The target was a DinB family protein from an Ignavibacteria bacterium.

Target sequence: MAAKFRKGVKGALLDEYQNAVNDLKKNISDINETDLKIISGHKTSNKDCVSVQSVLTHVVLCGYNYMTMIDIHKGNSDSPWPKRVFFNTIKEYNSALDRMFDHTVKTFDKVAESEMYEPDPAKKILTGWGQLYDYEQLMEHAIVHISRHRRQIQKFIQDRK

Starting binder sequence: MEKLIAEIIKLIRKLLKNPKGKKEAIRLKLEFRSILEDNKGDEDKLEKLLIEIIKKLKKLWKEVKKEDN

Computed backbone of the complex, before any changes:
Amino acid sequence: MAAKFRKGVKGALLDEYQNAVNDLKKNISDINETDLKIISGHKTSNKDCVSVQSVLTHVVLCGYNYMTMIDIHKGNSDSPWPKRVFFNTIKEYNSALDRMFDHTVKTFDKVAESEMYEPDPAKKILTGWGQLYDYEQLMEHAIVHISRHRRQIQKFIQDRK
Amino acid sequence: MEKLIAEIIKLIRKLLKNPKGKKEAIRLKLEFRSILEDNKGDEDKLEKLLIEIIKKLKKLWKEVKKEDN
């Protein structure tokens, strides 16, 4: 029984992000620790995504990066950018993913439902990849991003057969 | 292709204004974004997947307009 039904657009997006985190954790639950570090991506545009380990580190890092973007946008210009951290076990990555999601919830506790949508480009976040996002769009990006990397990990595992 | 995308955007906007369908509309919006990212360069597959999204959105809209809740 999951009573994780949050209200509004903010709540629905947090619920979907939680689902995406849980799906990733399920997909990695059977990976043994020796397979975590196997180099699988030969021609990737992101050199930080060449193993299950590096993809998971990238996912955690990006999840914190999105929240720092929001903190800075809301006026906390001194909010520190997250550090890249590698772990050696799946258990540690599961914990890191849970902490990343908990941090996301705490960040969005400071965001009113009315702040999620912003049609004025001048009031949006200029992302590091050159797109203008409101908070809704940034959260949607985070959800799609983690789901894409879950599929990337599935492909790495499948290609080892 | 542009017509399918424009129709999807219009349907999502209508649904997001309605509290009864908002949660499922968000799920379909996320599916739509994922389909666009995952199927660049495969126009036939993309078109089929976008048609399926339109069908889901139209079904949701019918349910939202006629539901007592």

Nothing here was measured at the bench; every structure and outcome was a computed prediction.

The first candidate changed the binder's leucine 30 to histidine, in helix 2. The starting design could not be placed reliably on the target, so Leu30 had no identifiable partners. The substitution was flagged as probably binding more loosely than the start. The position of the binder remained uncertain, leaving no contacts to explain why.

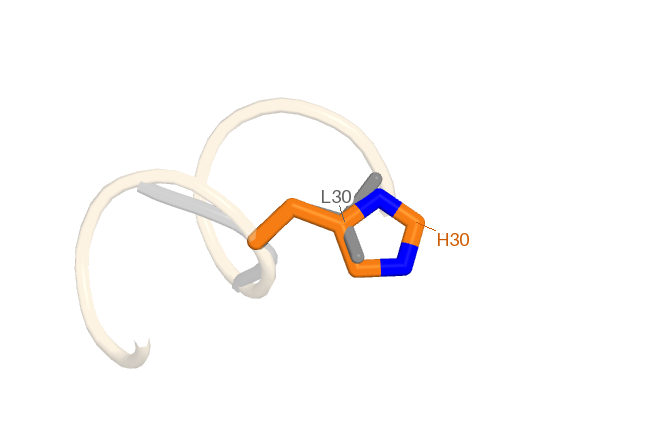
Leucine 30 to histidine, with the old binder laid onto the new pose, the old side chain gray and the new one orange; target residues, blue in these close-ups, are too distant to appear. Throughout, dashed lines are the polar contacts of just the one model drawn; the description keeps to bonds found in a majority of the models.

At the same position, still without known partners, came leucine 30 to glycine. This was predicted to be unfavorable for binding, and again no dependable pose emerged. Glycine removes the side chain and tends to destabilize helices, either of which might have mattered.

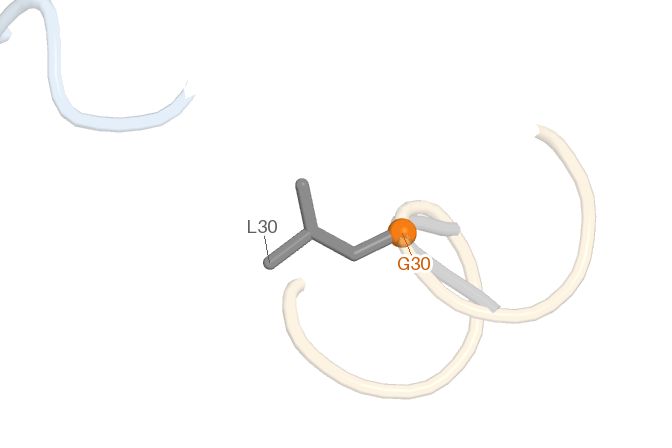
Leucine 30 to glycine, with the old binder laid onto the new pose and no target residue near enough to draw.

Another candidate changed leucine 46 to methionine in helix 3, where the unplaced starting design likewise offered no contacts to inspect. In silico, the substitution raised affinity, and it became part of the parent sequence, the best design so far and the base for further changes. The binder now had a credible pose, yet Met46 made no consistent contact with the target. The contacts did not explain the gain, though an effect on the packing of the binder's own helices was possible.

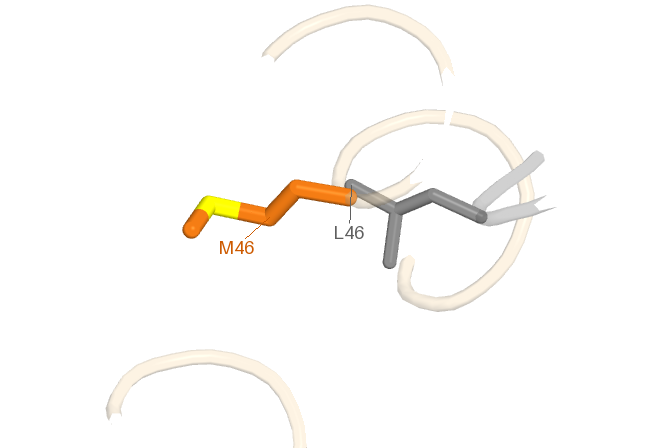
Leucine 46 to methionine, with no target residue near enough to draw.

In helix 2, the binder's Arg33 lay against the target's Glu140 and Val144 and formed a salt bridge with Glu140. With the parent sequence as the baseline, arginine 33 to methionine lowered predicted affinity. The pose became uncertain. Methionine keeps a long, flexible chain but has no charge, suggesting that packing alone could not replace the pairing with Glu140.

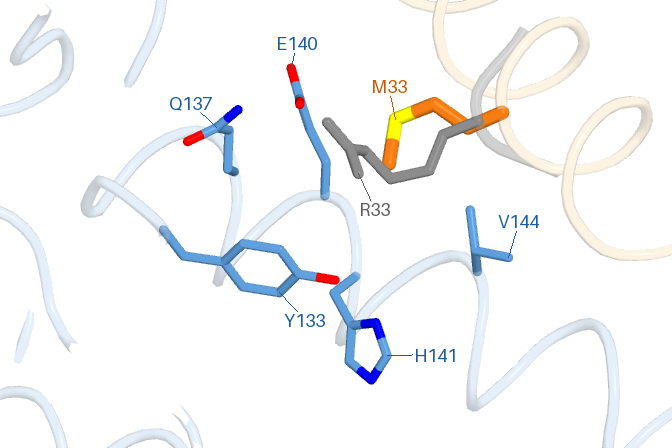
Arginine 33 to methionine, with target residues Tyr133, Gln137, Glu140, His141 and Val144.

One turn along, the binder's Glu37 hydrogen-bonded to the target's His141 and paired with its Arg148. Glutamate 37 to lysine was flagged as probably far looser than the parent sequence. The binder could no longer be placed with confidence. Reversing the charge presumably turned attraction to Arg148 into repulsion.

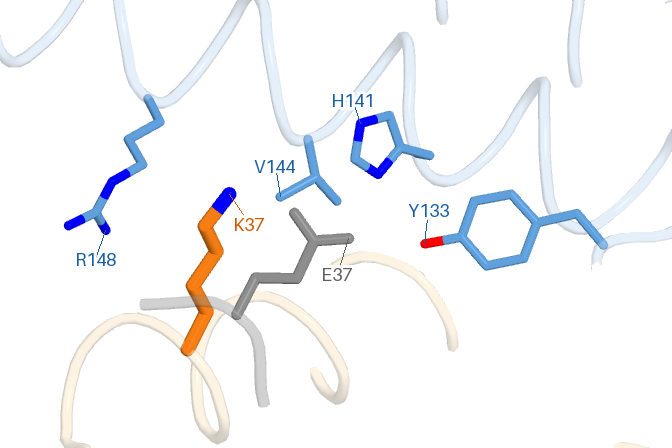
Glutamate 37 to lysine, with target residues Tyr133, His141, Val144 and Arg148.

Lysine 29 to phenylalanine replaced a helix 2 residue that made salt bridges to the target's Glu136 and Glu140 while resting against the latter. The model rated it strongly unfavorable for binding and found no reliable pose. An aromatic ring is a poor partner for carboxylates, so the acidic patch had probably lost a positive charge it needed.

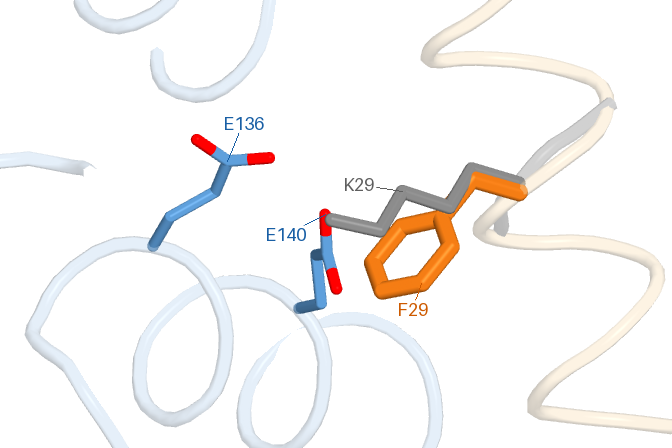
Lysine 29 to phenylalanine, laid onto the earlier pose beside the target's Glu136 and Glu140.

The binder's Leu30 could now be seen nestling among the target's Leu13, Glu16, Glu140 and Ile143. In silico, leucine 30 to arginine lowered affinity sharply, and the pose was lost. Nearby glutamates might seem to invite arginine, but this site probably called for nonpolar packing against Leu13, Ile143 and the carbon stems of those glutamates. The earlier losses with histidine and glycine fitted that reading.

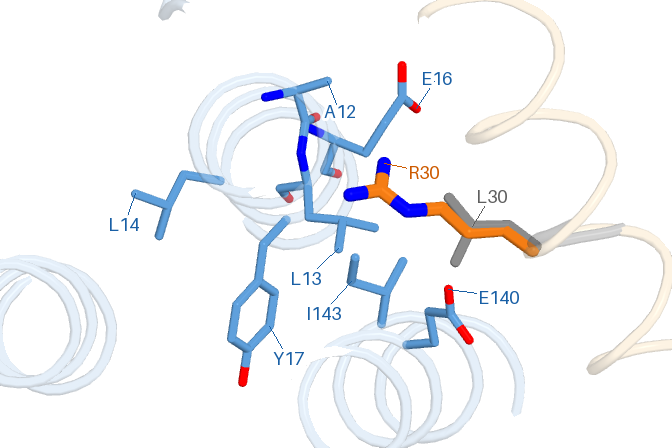
Leucine 30 to arginine, laid onto the earlier pose, with target residues including Leu13, Glu16, Glu140 and Ile143.

Near the start of helix 2, the binder's Lys23 only grazed the target's Phe5. Against the parent sequence, lysine 23 to histidine produced a large rise in predicted affinity and was carried forward. His23 packed against the target's Lys4, Ala12 and Asp15, and hydrogen-bonded to Asp15 and the backbone of Arg6. A compact ring able to donate and accept hydrogen bonds probably suited this spot better than a mobile lysine.

The wider interface shifted too. The binder's Arg13 gained a salt bridge to the target's Glu136, while its Leu16 and Lys22 met the target's Val9 and Gly8, respectively. Farther along, its Arg33 and Ser34 drew away from Val144, and its Glu37 lost the hydrogen bond to His141.

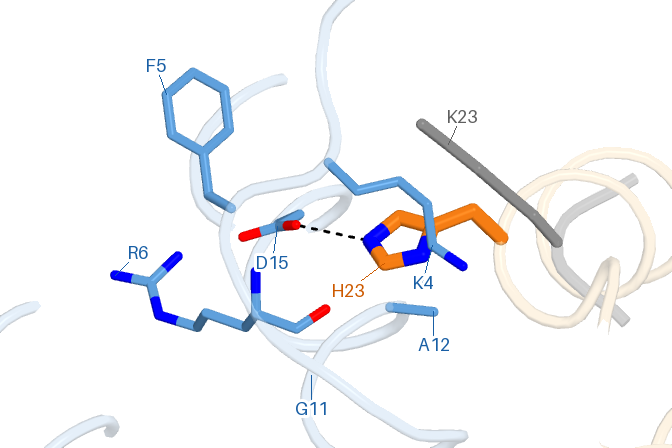
Lysine 23 to histidine, with target residues including Lys4, Phe5, Arg6, Ala12 and Asp15.

Arginine 13 to serine altered the helix 1 residue that leaned on the target's Tyr117 and paired with its Glu136. The candidate was flagged as probably much looser than the parent sequence, and it had no trustworthy pose. Short, uncharged serine could presumably reach neither partner.

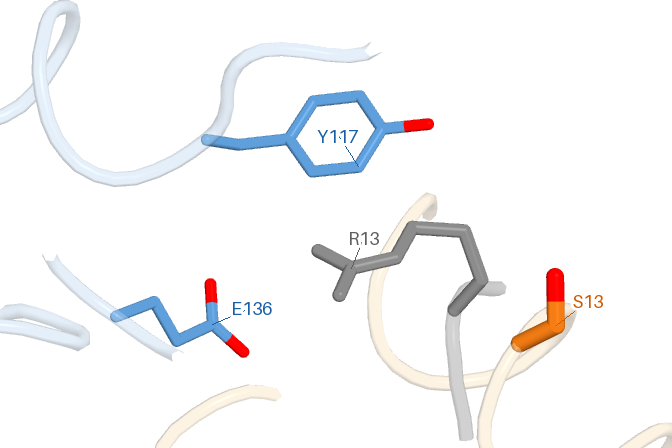
Arginine 13 to serine, with the target's Tyr117 and Glu136.

In helix 2, the binder's Ile26 sat against the target's Ala12 and Leu13. Isoleucine 26 to valine was computed to be roughly neutral for binding and was not adopted. Val26 kept the same partners, suggesting that a slightly smaller branched hydrocarbon could cover this patch about equally well.

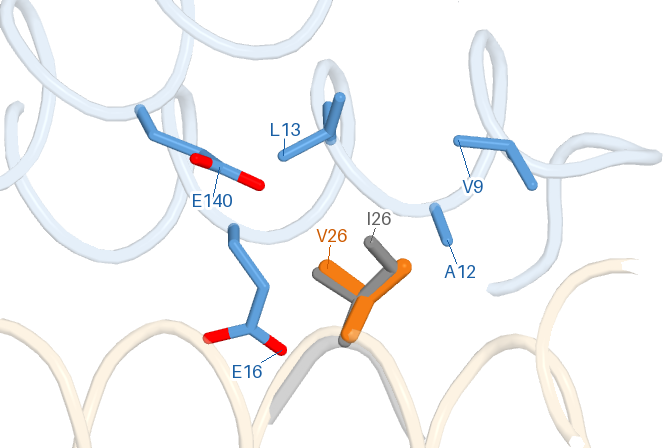
Isoleucine 26 to valine, with target residues Val9, Ala12, Leu13, Glu16 and Glu140.

The binder's Arg13, with its contacts to the target's Tyr117 and Glu136, was varied again as arginine 13 to phenylalanine. In silico, this reduced affinity greatly and left the placement unresolved. Phenylalanine could in principle pack against tyrosine but cannot form a salt bridge. Together with serine, it suggested that the positive charge mattered and that bulk was no substitute.

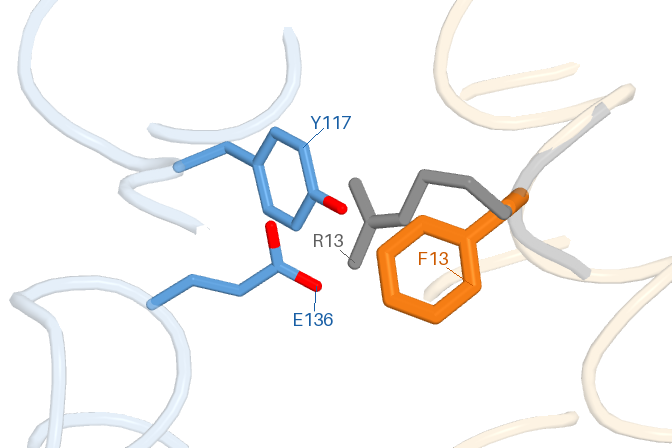
Arginine 13 to phenylalanine, laid onto the earlier pose beside the target's Tyr117 and Glu136.

Isoleucine 26 to tyrosine put an aromatic side chain where the binder touched the target's Ala12 and Leu13. Relative to the parent sequence, predicted affinity fell steeply, and no convincing pose remained. A space that accepted isoleucine or valine was probably too tight for a large ring with a polar tip.

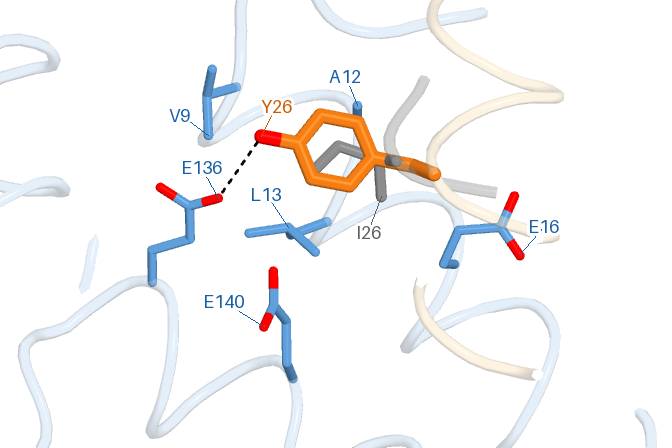
Isoleucine 26 to tyrosine, with target residues including Val9, Ala12, Leu13 and Glu140.

In the current parent sequence, Leu30 contacted the target's Glu16, Glu140 and Ile143. Leucine 30 to isoleucine was flagged as probably tighter, and it was kept. Ile30 touched Glu16 and Ile143, while the binder's Ile26 reached the target's Val9 and its Arg33 gained packing and a hydrogen bond with Tyr133. Isoleucine has leucine's size and nonpolar character but branches closer to the backbone, which may have seated the helix better for its neighbors.

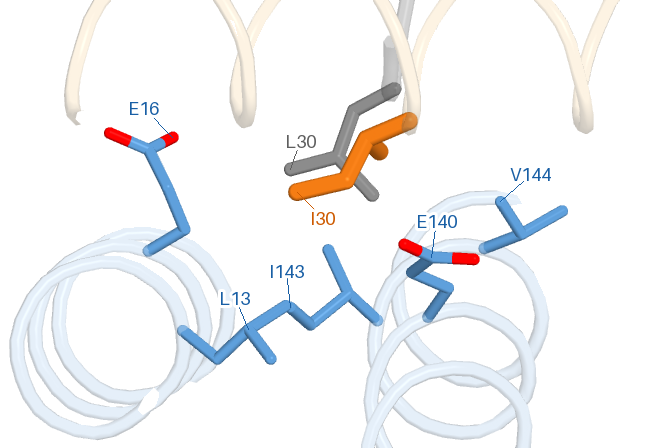
Leucine 30 to isoleucine, with target residues Leu13, Glu16, Glu140, Ile143 and Val144.

The binder's Arg27, in helix 2, lay along the target's Glu16 and formed a salt bridge with it. Arginine 27 to histidine was predicted to be about neutral for binding, so the parent sequence stood. His27 still packed on Glu16 and offered a hydrogen bond in place of the salt bridge. A polar partner apparently sufficed here, even without a full charge.

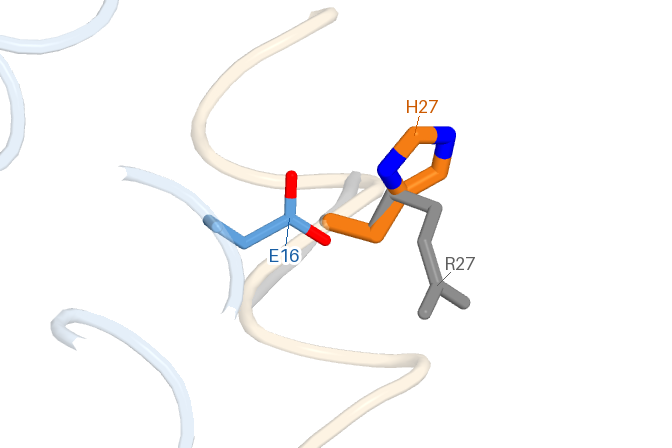
Arginine 27 to histidine, with the target's Glu16.

Isoleucine 30 to tyrosine changed the residue now resting on the target's Glu16 and Ile143. In silico, affinity dropped heavily, and the binder had no secure placement. Tyrosine probably overfilled the site. Across all the variants at this position, only the medium-sized aliphatic side chains appeared well suited.

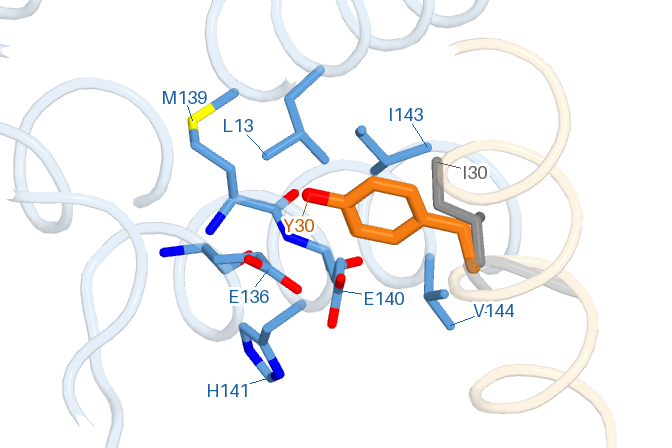
Isoleucine 30 to tyrosine, laid onto the earlier pose, with target residues including Leu13, Glu140, Ile143 and Val144.

The binder's Ile26 by now touched the target's Val9, Ala12 and Leu13. Compared with the parent sequence, isoleucine 26 to threonine caused a large loss of predicted affinity. Thr26 retained Ala12 and Leu13 but not Val9. The binder's Lys22 picked up Val9, and its Arg33 gained a hydrogen bond to the backbone of Gln137 but stopped packing on Tyr133. Its Ser34 lost Val144, and its Asp38 lost a salt bridge to Arg148.

Threonine is shaped much like valine, which had been tolerated in an earlier parent sequence. The likely cost was therefore a hydroxyl group placed against a nonpolar surface.

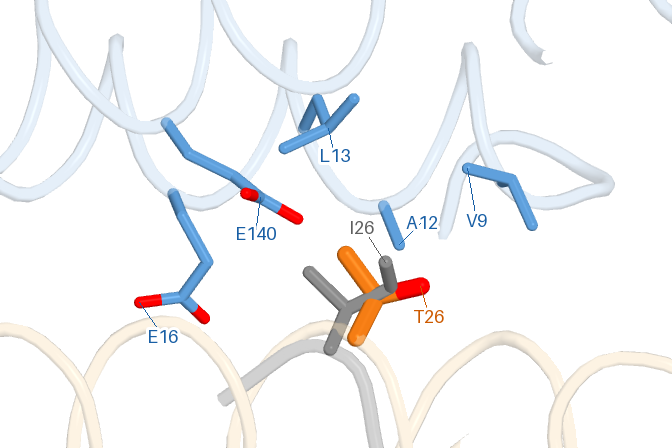
Isoleucine 26 to threonine, with target residues Val9, Ala12, Leu13, Glu16 and Glu140.

At the start of helix 2, the binder's Lys22 touched the target's Gly8. Lysine 22 to isoleucine was flagged as probably tighter than the parent sequence and was retained. Ile22 covered Gly8 and Val9, while the binder's Ile26 gave up its contact with Val9. This uncharged stretch of target plausibly preferred a branched hydrocarbon to a charged chain.

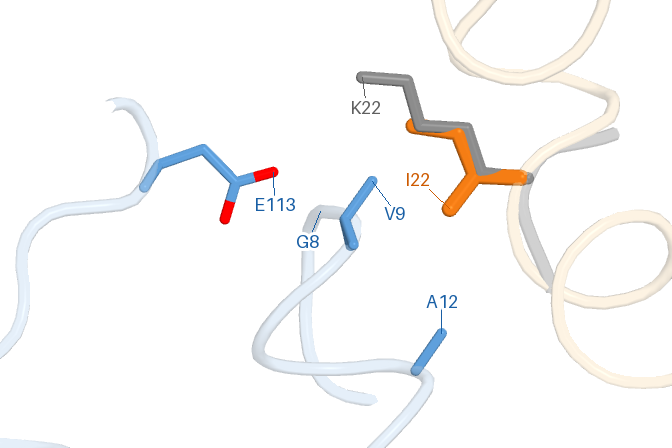
Lysine 22 to isoleucine, with target residues Gly8, Val9, Ala12 and Glu113.

Arginine 13 to lysine kept the charge of the binder residue that engaged the target's Tyr117 and Glu136. It was predicted to be unfavorable for binding. Lys13 merely brushed Tyr117 and made no salt bridge; the binder's His23 gained packing on Asp15, and its Ile30 lost a contact with Glu140. Charge alone thus seemed insufficient, and arginine's reach and flat guanidinium group were probably needed to engage the ring and the carboxylate together.

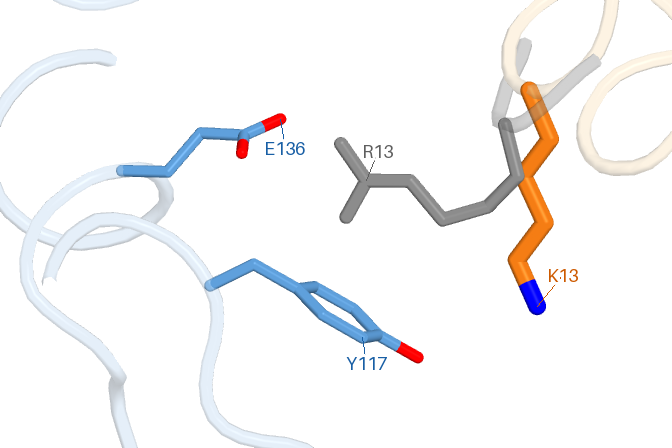
Arginine 13 to lysine, with the target's Tyr117 and Glu136.

The best design overall combined leucine 46 to methionine, lysine 23 to histidine, leucine 30 to isoleucine and lysine 22 to isoleucine. It was predicted to bind far better than the start, with a confidently modelled interface.

Final binder sequence: MEKLIAEIIKLIRKLLKNPKGIHEAIRLKIEFRSILEDNKGDEDKMEKLLIEIIKKLKKLWKEVKKEDN

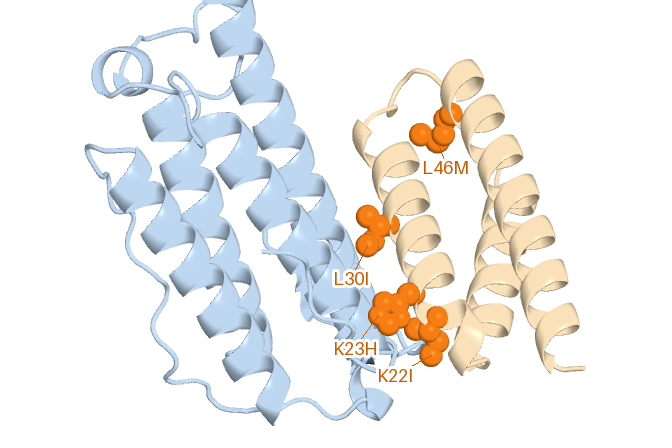
The whole final complex, with the target pale blue, the binder pale orange and the side chains that differ from the start as orange spheres.

The predictions favored a binder that met this target mainly with helix 2, supported by helix 1. Its nonpolar center used Leu16, Ile22, Ile26 and Ile30 to cover the target's Gly8, Val9, Ala12, Leu13 and Ile143. Isoleucine was preferred at binder positions 22 and 30, and isoleucine or valine at 26. Methionine was favored at 46, away from the interface, for reasons that stayed unclear.

Around that center, the predictions favored matched polar partners: histidine at 23 for the target's Asp15 and Arg6 backbone, arginine at 13 for Tyr117 and Glu136, arginine or histidine at 27 for Glu16, lysine at 29 for Glu136 and Glu140, and arginine at 33 for Glu140 and Tyr133. At the far end, the binder's Ser34 rested on Val144, its Glu37 met His141 and Arg148, and its Asp38 paired with Arg148 and Arg151, although positions 34 and 38 were never varied. The predictions argued against bulky rings or polar groups at 26 and 30, glycine at 30, loss of the positive charge at 13, 29 or 33, even lysine at 13, and a reversed charge at 37.